# Side-chain swaps in a minibinder against a molybdopterin synthase sulfur carrier subunit

Target, the sulfur carrier subunit from Alphaproteobacteria: MIIRYFAWIRERLNRDEQQLELPDSVKTVQDVLHHLRTIDEDFAFVLPPETVFRAALDDELVELDTPLGSAKELSIFPPMTGG

Starting minibinder, 66 residues: HLSAKEQSEILLDEVYDGIRAVKGRPGVRIADRKYVSAFKAYDAGDYERSLSLLKQALARVKRLAQ

Predicted starting complex, target first:
């Protein structure tokens, strides 16, 4: 799965995308985020659980509890207002 | 007076809120795709494309809200 980062998230992580191999136990968007926080210190620092952001799977807006299904790309981006 | 960049910044949040208000209605996925494409265009500096897509997404959201 490709994870794409936008706006200040891209800038703080200093990366625009990341190829990620996911364990079979990872089923939802929230599982992906938890997995990333476990294995990636920079991600965990920039995007702790309290961070407000939006997600899309294959360019469709989703909630964090949405199953990944056959999606190829997860996009992570912030609201335009700080809050 | 507002630039395409400034108008896009306002609409990116307004369209997102509008999509949430009509979540689950038939045809809302078209608005989802236009919104995400608009955000990607905005992030790449293509503000006119971003604004065009956002106006299209907003029109769909308003129609679904009726």
């Amino acid at each position: 799965m490709i994870i794409r980062y936008f706006a200040w998230i891209r800038e703080r992580l200093n990366r625009d995308e990341q190829q990620l191999e996911l364990p079979d136990s990872v089923k939802t968007v929230q599982d992906v985020l938890h997995h990333l926080r476990t294995i990636d210190e920079d991600f965990a620092f920039v995007l702790p659980p309290e961070t407000v952001f939006r997600a899309a799977l294959d360019d469709e807006l989703v909630e964090l509890d949405t199953p990944l299904g056959s999606a190829k790309e997860l996009s992570i981006f912030p609201p335009m207002t700080g809050g | 007076h507002l630039s395409a960049k400034e108008q896009s910044e306002i609409l990116l949040d307004e369209v997102y809120d509008g999509i949430r208000a009509v979540k689950g209605r038939p045809g809302v996925r078209i608005a989802d795709r236009k919104y995400v494409s608009a955000f990607k265009a905005y992030d790449a500096g293509d503000y006119e494309r971003s604004l065009s897509l956002l106006k299209q997404a907003l029109a769909r959201v308003k129609r679904l809200a009726q």

The target site centres on strand residues F6, R54, A56, S75 and F77. Around them lie helical R10, an acidic loop (D59, E60, L61, E63) and the C-terminal tail (P78 to G83). The binder faces it with helices 1 and 2.

All structures and outcomes are computed rather than measured, with each swap's effect inferred from how a model rates the predicted interface. Each mutant is compared with the parent sequence, the best design so far. Swaps always refer to the binder.

## 1. Y16E, I19M, F39M

On helix 1, Y16 touches target R54 and L61, and I19 touches target L61. On helix 2, F39 meets target F6, A7, F77 and M80. The mutant is predicted to perform far worse than the parent sequence. It cannot be placed reliably; losing two aromatic rings may be responsible.

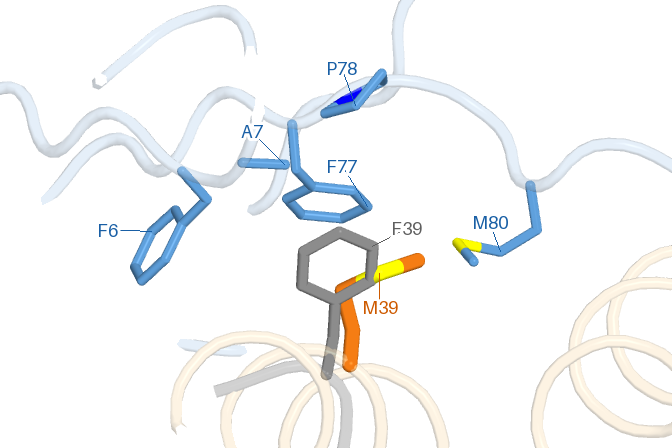
F39M, old side chain gray and new orange, with target F6, A7, F77 and M80 in blue. Here and below, any dashes link polar atoms that lie close in one sampled model; the text follows the consensus of the predictions, so the two can differ.

## 2. Y42F

Y42, on helix 2, rests against target M80. The mutant is modelled as a roughly equally effective binder and is not kept. Phenylalanine preserves the contact, suggesting that the hydroxyl is dispensable.

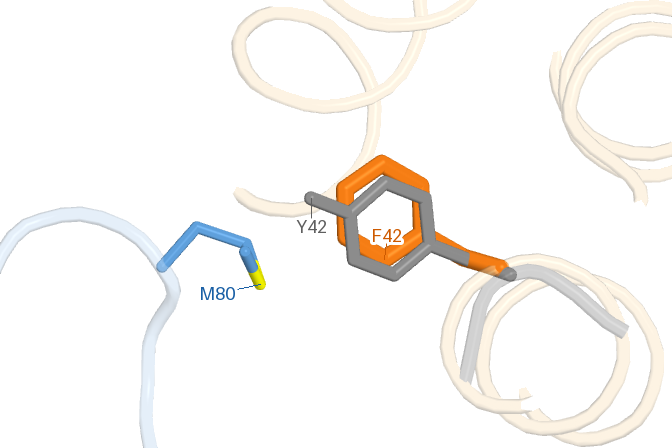
Y42F beside target M80.

## 3. D13L, I19L, F39I

D13, on helix 1, forms a salt bridge with target R54 and hydrogen bonds with target M80 and T81. I19 touches target L61, and F39 covers the patch around target F77. The mutant loses much of its predicted affinity. No dependable pose emerges; isoleucine may cover that patch poorly, though its effect is not isolated.

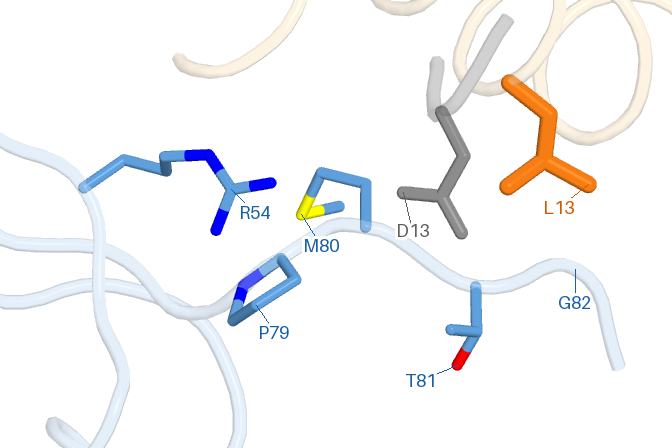
D13L with target R54, M80 and T81.

## 4. F39Y

F39 sits among target F6, A7, F77 and M80. Under this swap, predicted affinity moves upward, and the mutant becomes the parent sequence. Y39 keeps all but the A7 contact and hydrogen-bonds to the backbone of target P78. The hydroxyl probably adds a polar anchor while the ring stays packed.

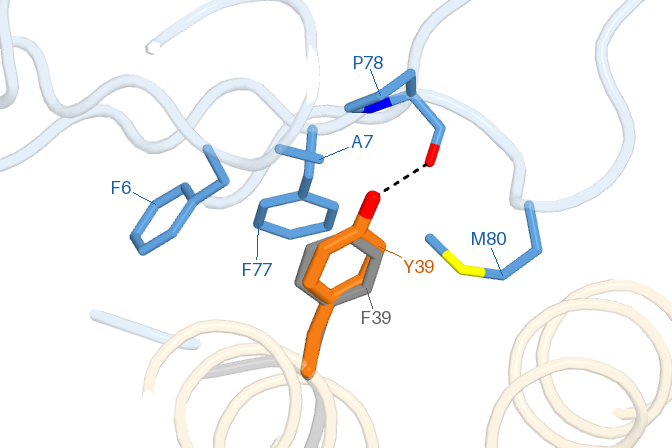
F39Y with target F6, F77, P78 and M80.

## 5. R20E, R29K, V36R

R20, on helix 1, has no stable partner. On helix 2, R29 pairs with target E60, and V36 nestles against target A56, D59, L61 and F77. The mutant is predicted to perform far worse than the parent sequence. Its placement is uncertain; a long, charged arginine plausibly fits poorly in valine's largely nonpolar seat.

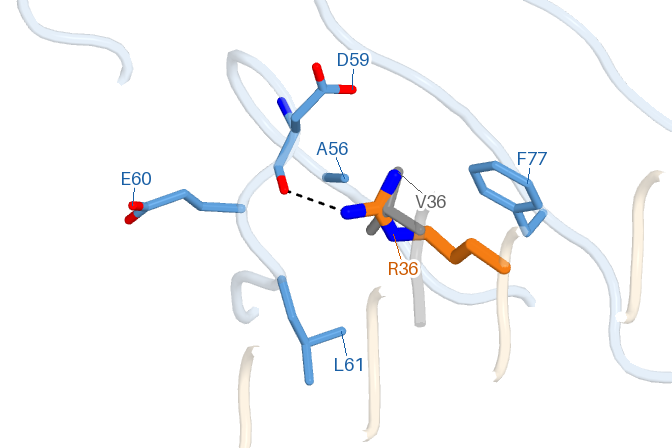
V36R with target A56, D59, L61 and F77.

## 6. D13N, D32E, S37N

D13 links target R54 and the tail. On helix 2, D32 touches target L61, while S37 lacks a lasting contact. The mutant is expected to bind about as well as the parent sequence, which stays. N13 loses the salt bridge but still bonds to target M80, E32 stays on target L61, and N37 grazes target D59. That bridge appears nonessential.

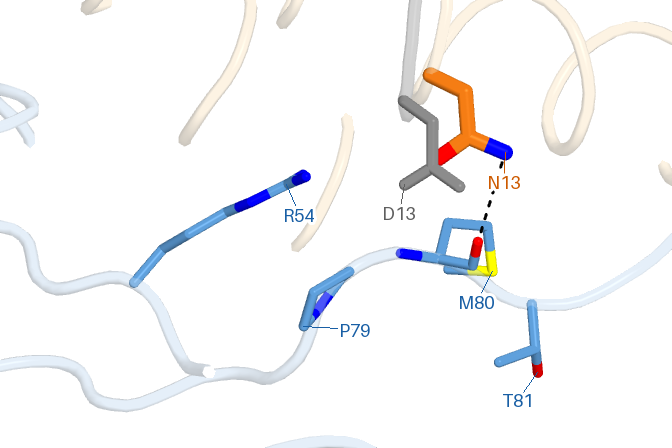
D13N with target R54, M80 and T81.

## 7. Y16A, D32E, Y39F

Y16 lies across target R54 and L61, D32 touches target L61, and Y39 bonds to target P78. The mutant loses predicted affinity. A16 no longer reaches target L61, E32 approaches the like-charged target E60, and F39 lacks the hydrogen bond. Any of these could contribute.

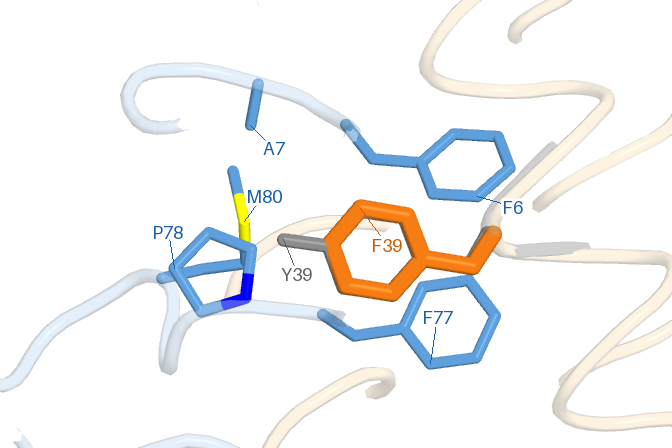
Y39F with target F6, F77, P78 and M80.

## 8. V36Y, Y39M, K40Y

V36 and Y39 flank target F77, while K40, on helix 2, touches target F6 and pairs with target D59 and E73. Computed affinity moves sharply downward. Y36 hydrogen-bonds to target S75 and Y40 to target R4. These gains apparently cannot offset losses that include K40's salt bridges and Y39's hold on target P78 and M80.

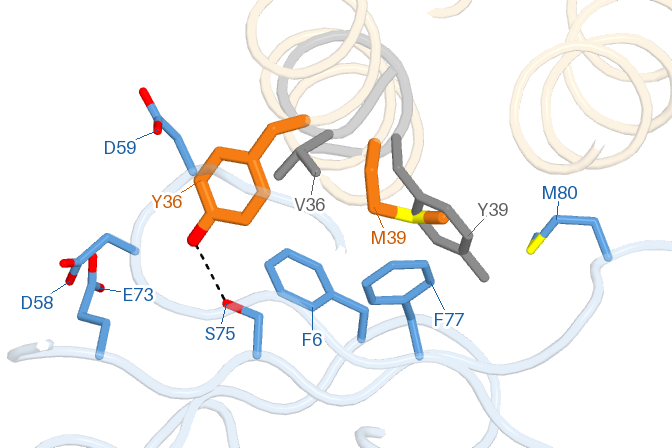
V36Y and Y39M with target F6, D59, S75, F77 and M80.

## 9. D13N, D32E, V36F

D13 pairs with target R54, D32 touches target L61, and V36 meets target A56, D59, L61 and F77. The mutant is predicted to perform worse than the parent sequence. F36 trades target A56 and L61 for F6 and S75, N13 loses the bridge, and E32 nears target E60. Since mutant 6 tolerates D13N and D32E, the larger ring may suit this combination poorly.

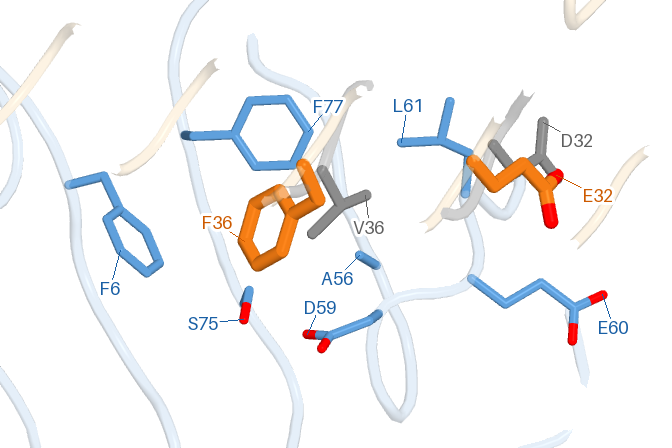
V36F and D32E with target F6, E60, L61 and F77.

## 10. D13Y, Y35H, K40V

D13 and helix 2's Y35 both engage target R54, and Y35 also contacts target L61 and F77. K40 pairs with target D59 and E73. The mutant is modelled as a far weaker binder. Without a reliable pose, losing several polar contacts together is only a plausible explanation.

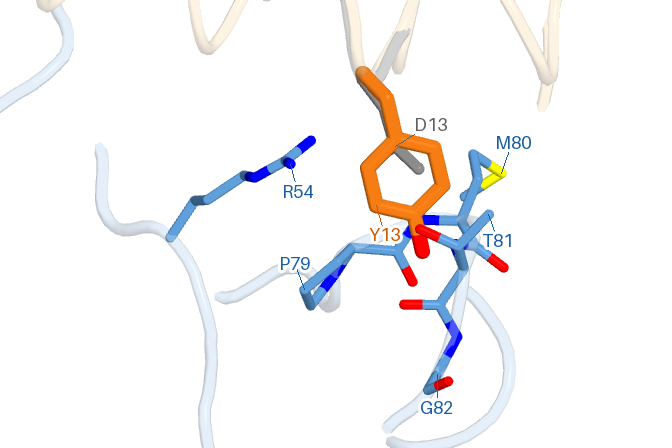
D13Y, overlaid on the earlier design's pose, with target R54, M80 and T81.

## 11. D17E, D32K, V36F

D17, on helix 1, has no consistent partner; D32 touches target L61, and V36 sits between the target's strands and acidic loop. The mutant gains predicted affinity and becomes the parent sequence. E17 stays unengaged, K32 lies along target E60 and L61 with a backbone hydrogen bond to the latter, and F36 spans target F6, A56, D59, S75 and F77. Positive charge by the acidic loop and broader packing may both help.

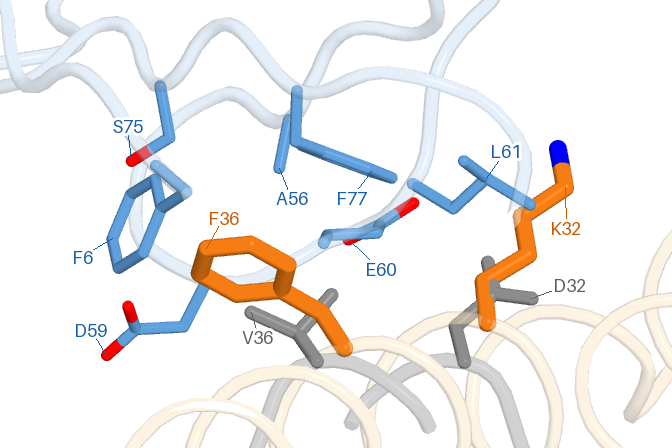
V36F and D32K with target F6, A56, E60, L61 and F77.

## 12. K32M

K32 lies against target E60 and L61. Under this swap, predicted affinity moves downward. M32 touches both residues but loses the backbone hydrogen bond. Because methionine is similar in length but neutral, lysine's charge probably matters.

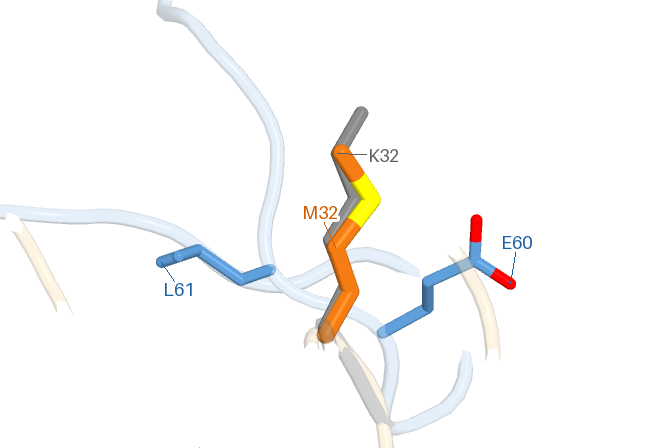
K32M beside target E60 and L61.

## 13. K32E, F36V, Y39F

K32 borders target E60, F36 covers the target's strands, and Y39 bonds to target P78. The mutant is predicted to perform far worse than the parent sequence. E32 brings negative charge near target E60, V36 reaches only target D59, and F39 loses the bond. Binder R33 also releases target E60. Repulsion and thinner packing likely add up.

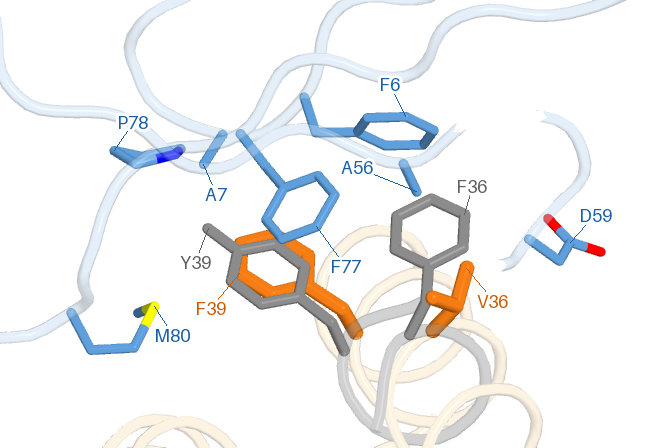
Y39F and F36V with target F6, D59, F77 and P78.

## 14. L12F, K32E, Y39F

L12, on helix 1, touches target M80; K32 meets the acidic loop, and Y39 bonds to target P78. The mutant is expected to be a weaker binder. F12 still touches target M80, but binder D13 loses its bonds to the tail's backbone. E32 keeps the backbone bond to target L61, so repulsion from target E60 and the missing hydroxyl at 39 are other possible causes.

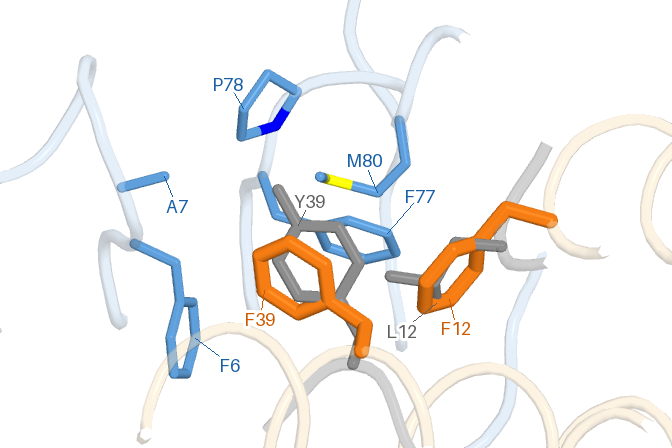
Y39F and L12F with target F77, P78 and M80.

## 15. D13F, Y16F, F36V

D13 holds target R54 and the tail, Y16 touches target R54 and L61, and F36 covers the strands. The mutant roughly keeps its predicted affinity and is not adopted. F13 only brushes the tail, F16 retains both contacts, and V36 settles against target A56, D59, E60 and L61. New contacts from binder K40 to target E73 and S75 may compensate for the losses.

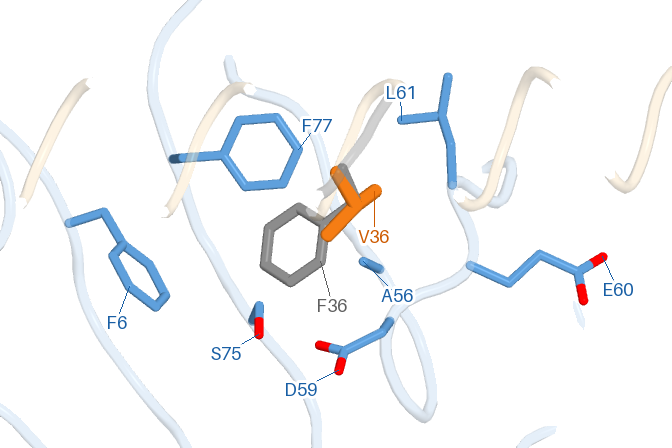
F36V with target A56, D59, E60 and L61.

## 16. K32L

K32 contacts target E60 and L61. Computed affinity moves steeply downward. L32 retains the packing without the backbone bond, and binder D13 disengages from target R54 and M80. As with methionine, nonpolar contact alone seems insufficient here.

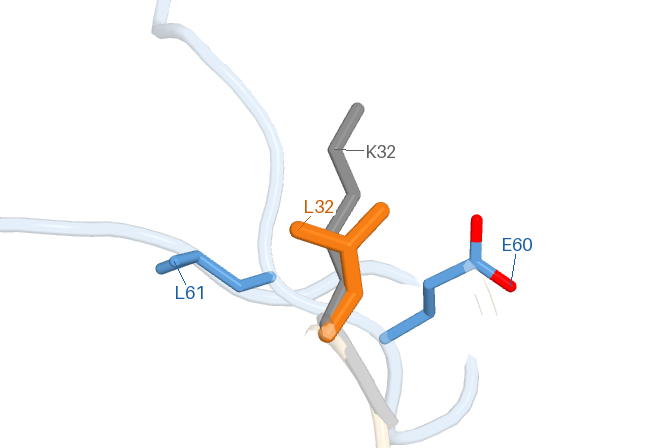
K32L beside target E60 and L61.

## 17. D13L, R20D, K32E

D13 pairs with target R54, R20 now pairs with target E63, and K32 borders target E60. The mutant is predicted to perform far worse than the parent sequence. L13 touches only target M80, D20 finds no partner, and E32 keeps only target L61. Binder Y35 also loses its bond to target R54. Given the single swaps at 32, removing lysine probably contributes.

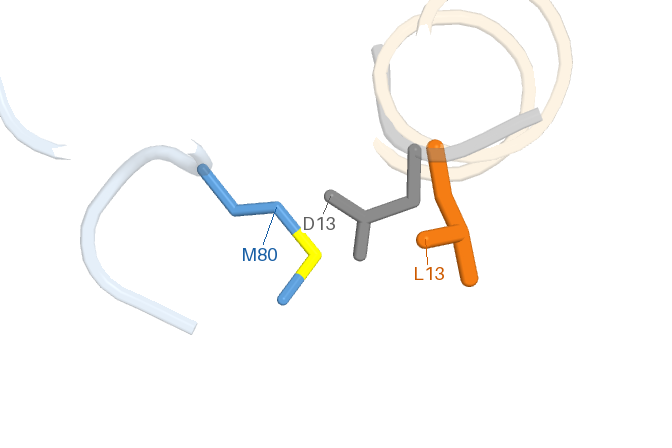
D13L beside target M80, with the old binder overlaid on the new pose.

## 18. D13K, R20E, S37N

D13 engages target R54 and the tail, R20 pairs with target E63, and S37 has no stable contact. The mutant is modelled as a stronger binder and replaces the parent sequence. K13 lies on target M80 and hydrogen-bonds to the backbone of target G82, N37 skims target D59, and E20 sits near the like-charged target E63. With both salt bridges gone, the contacts do not readily explain the gain.

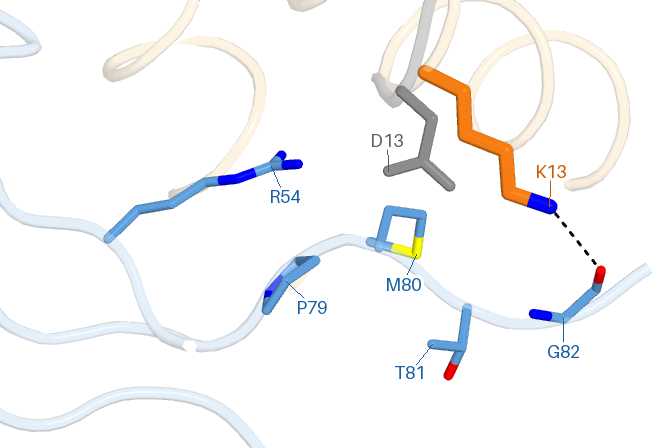
D13K with target R54, M80 and G82.

## What the predictions favor

Mutant 18 is the best design overall and is predicted to bind far better than the start. It carries D13K, D17E, R20E, D32K, V36F, S37N and F39Y.

Final sequence: HLSAKEQSEILLKEVYEGIEAVKGRPGVRIAKRKYFNAYKAYDAGDYERSLSLLKQALARVKRLAQ

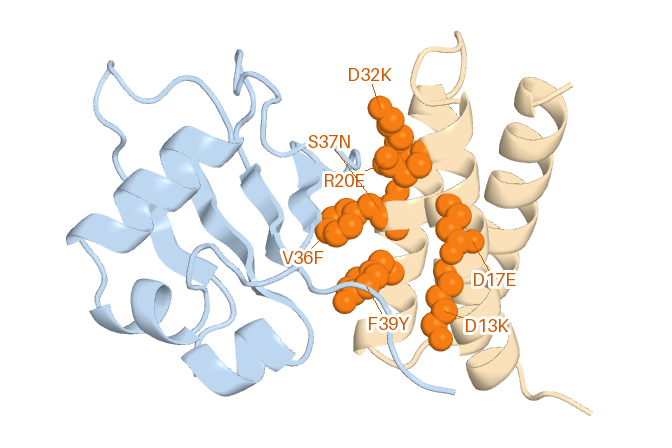
The final complex, target pale blue and binder pale orange, with side chains that differ from the start as orange spheres.

Helix 2 carries most of the interface. Single swaps give the clearest preferences: tyrosine at 39, whose ring meets target F77 and M80 while its hydroxyl reaches the backbone of target P78, and lysine at 32 beside the acidic loop. Position 36 accommodates hydrophobic phenylalanine or valine, depending on the accompanying swaps. Binder R29, R33 and K40 complement target E60 and D59, Y35 engages target R54, L61 and F77, and D43 pairs with target R10, although none is tested alone.

Tyrosine or phenylalanine appears adequate at 16, against target R54 and L61, and at 42, against target M80. Position 13, by the tail, tolerates varied side chains in some combinations.

The predictions disfavor replacing binder K32 with a nonpolar residue. Combinations that make it acidic, remove the ring at 16 or 39, or put arginine or tyrosine at 36 also fare poorly, though individual contributions there remain unresolved.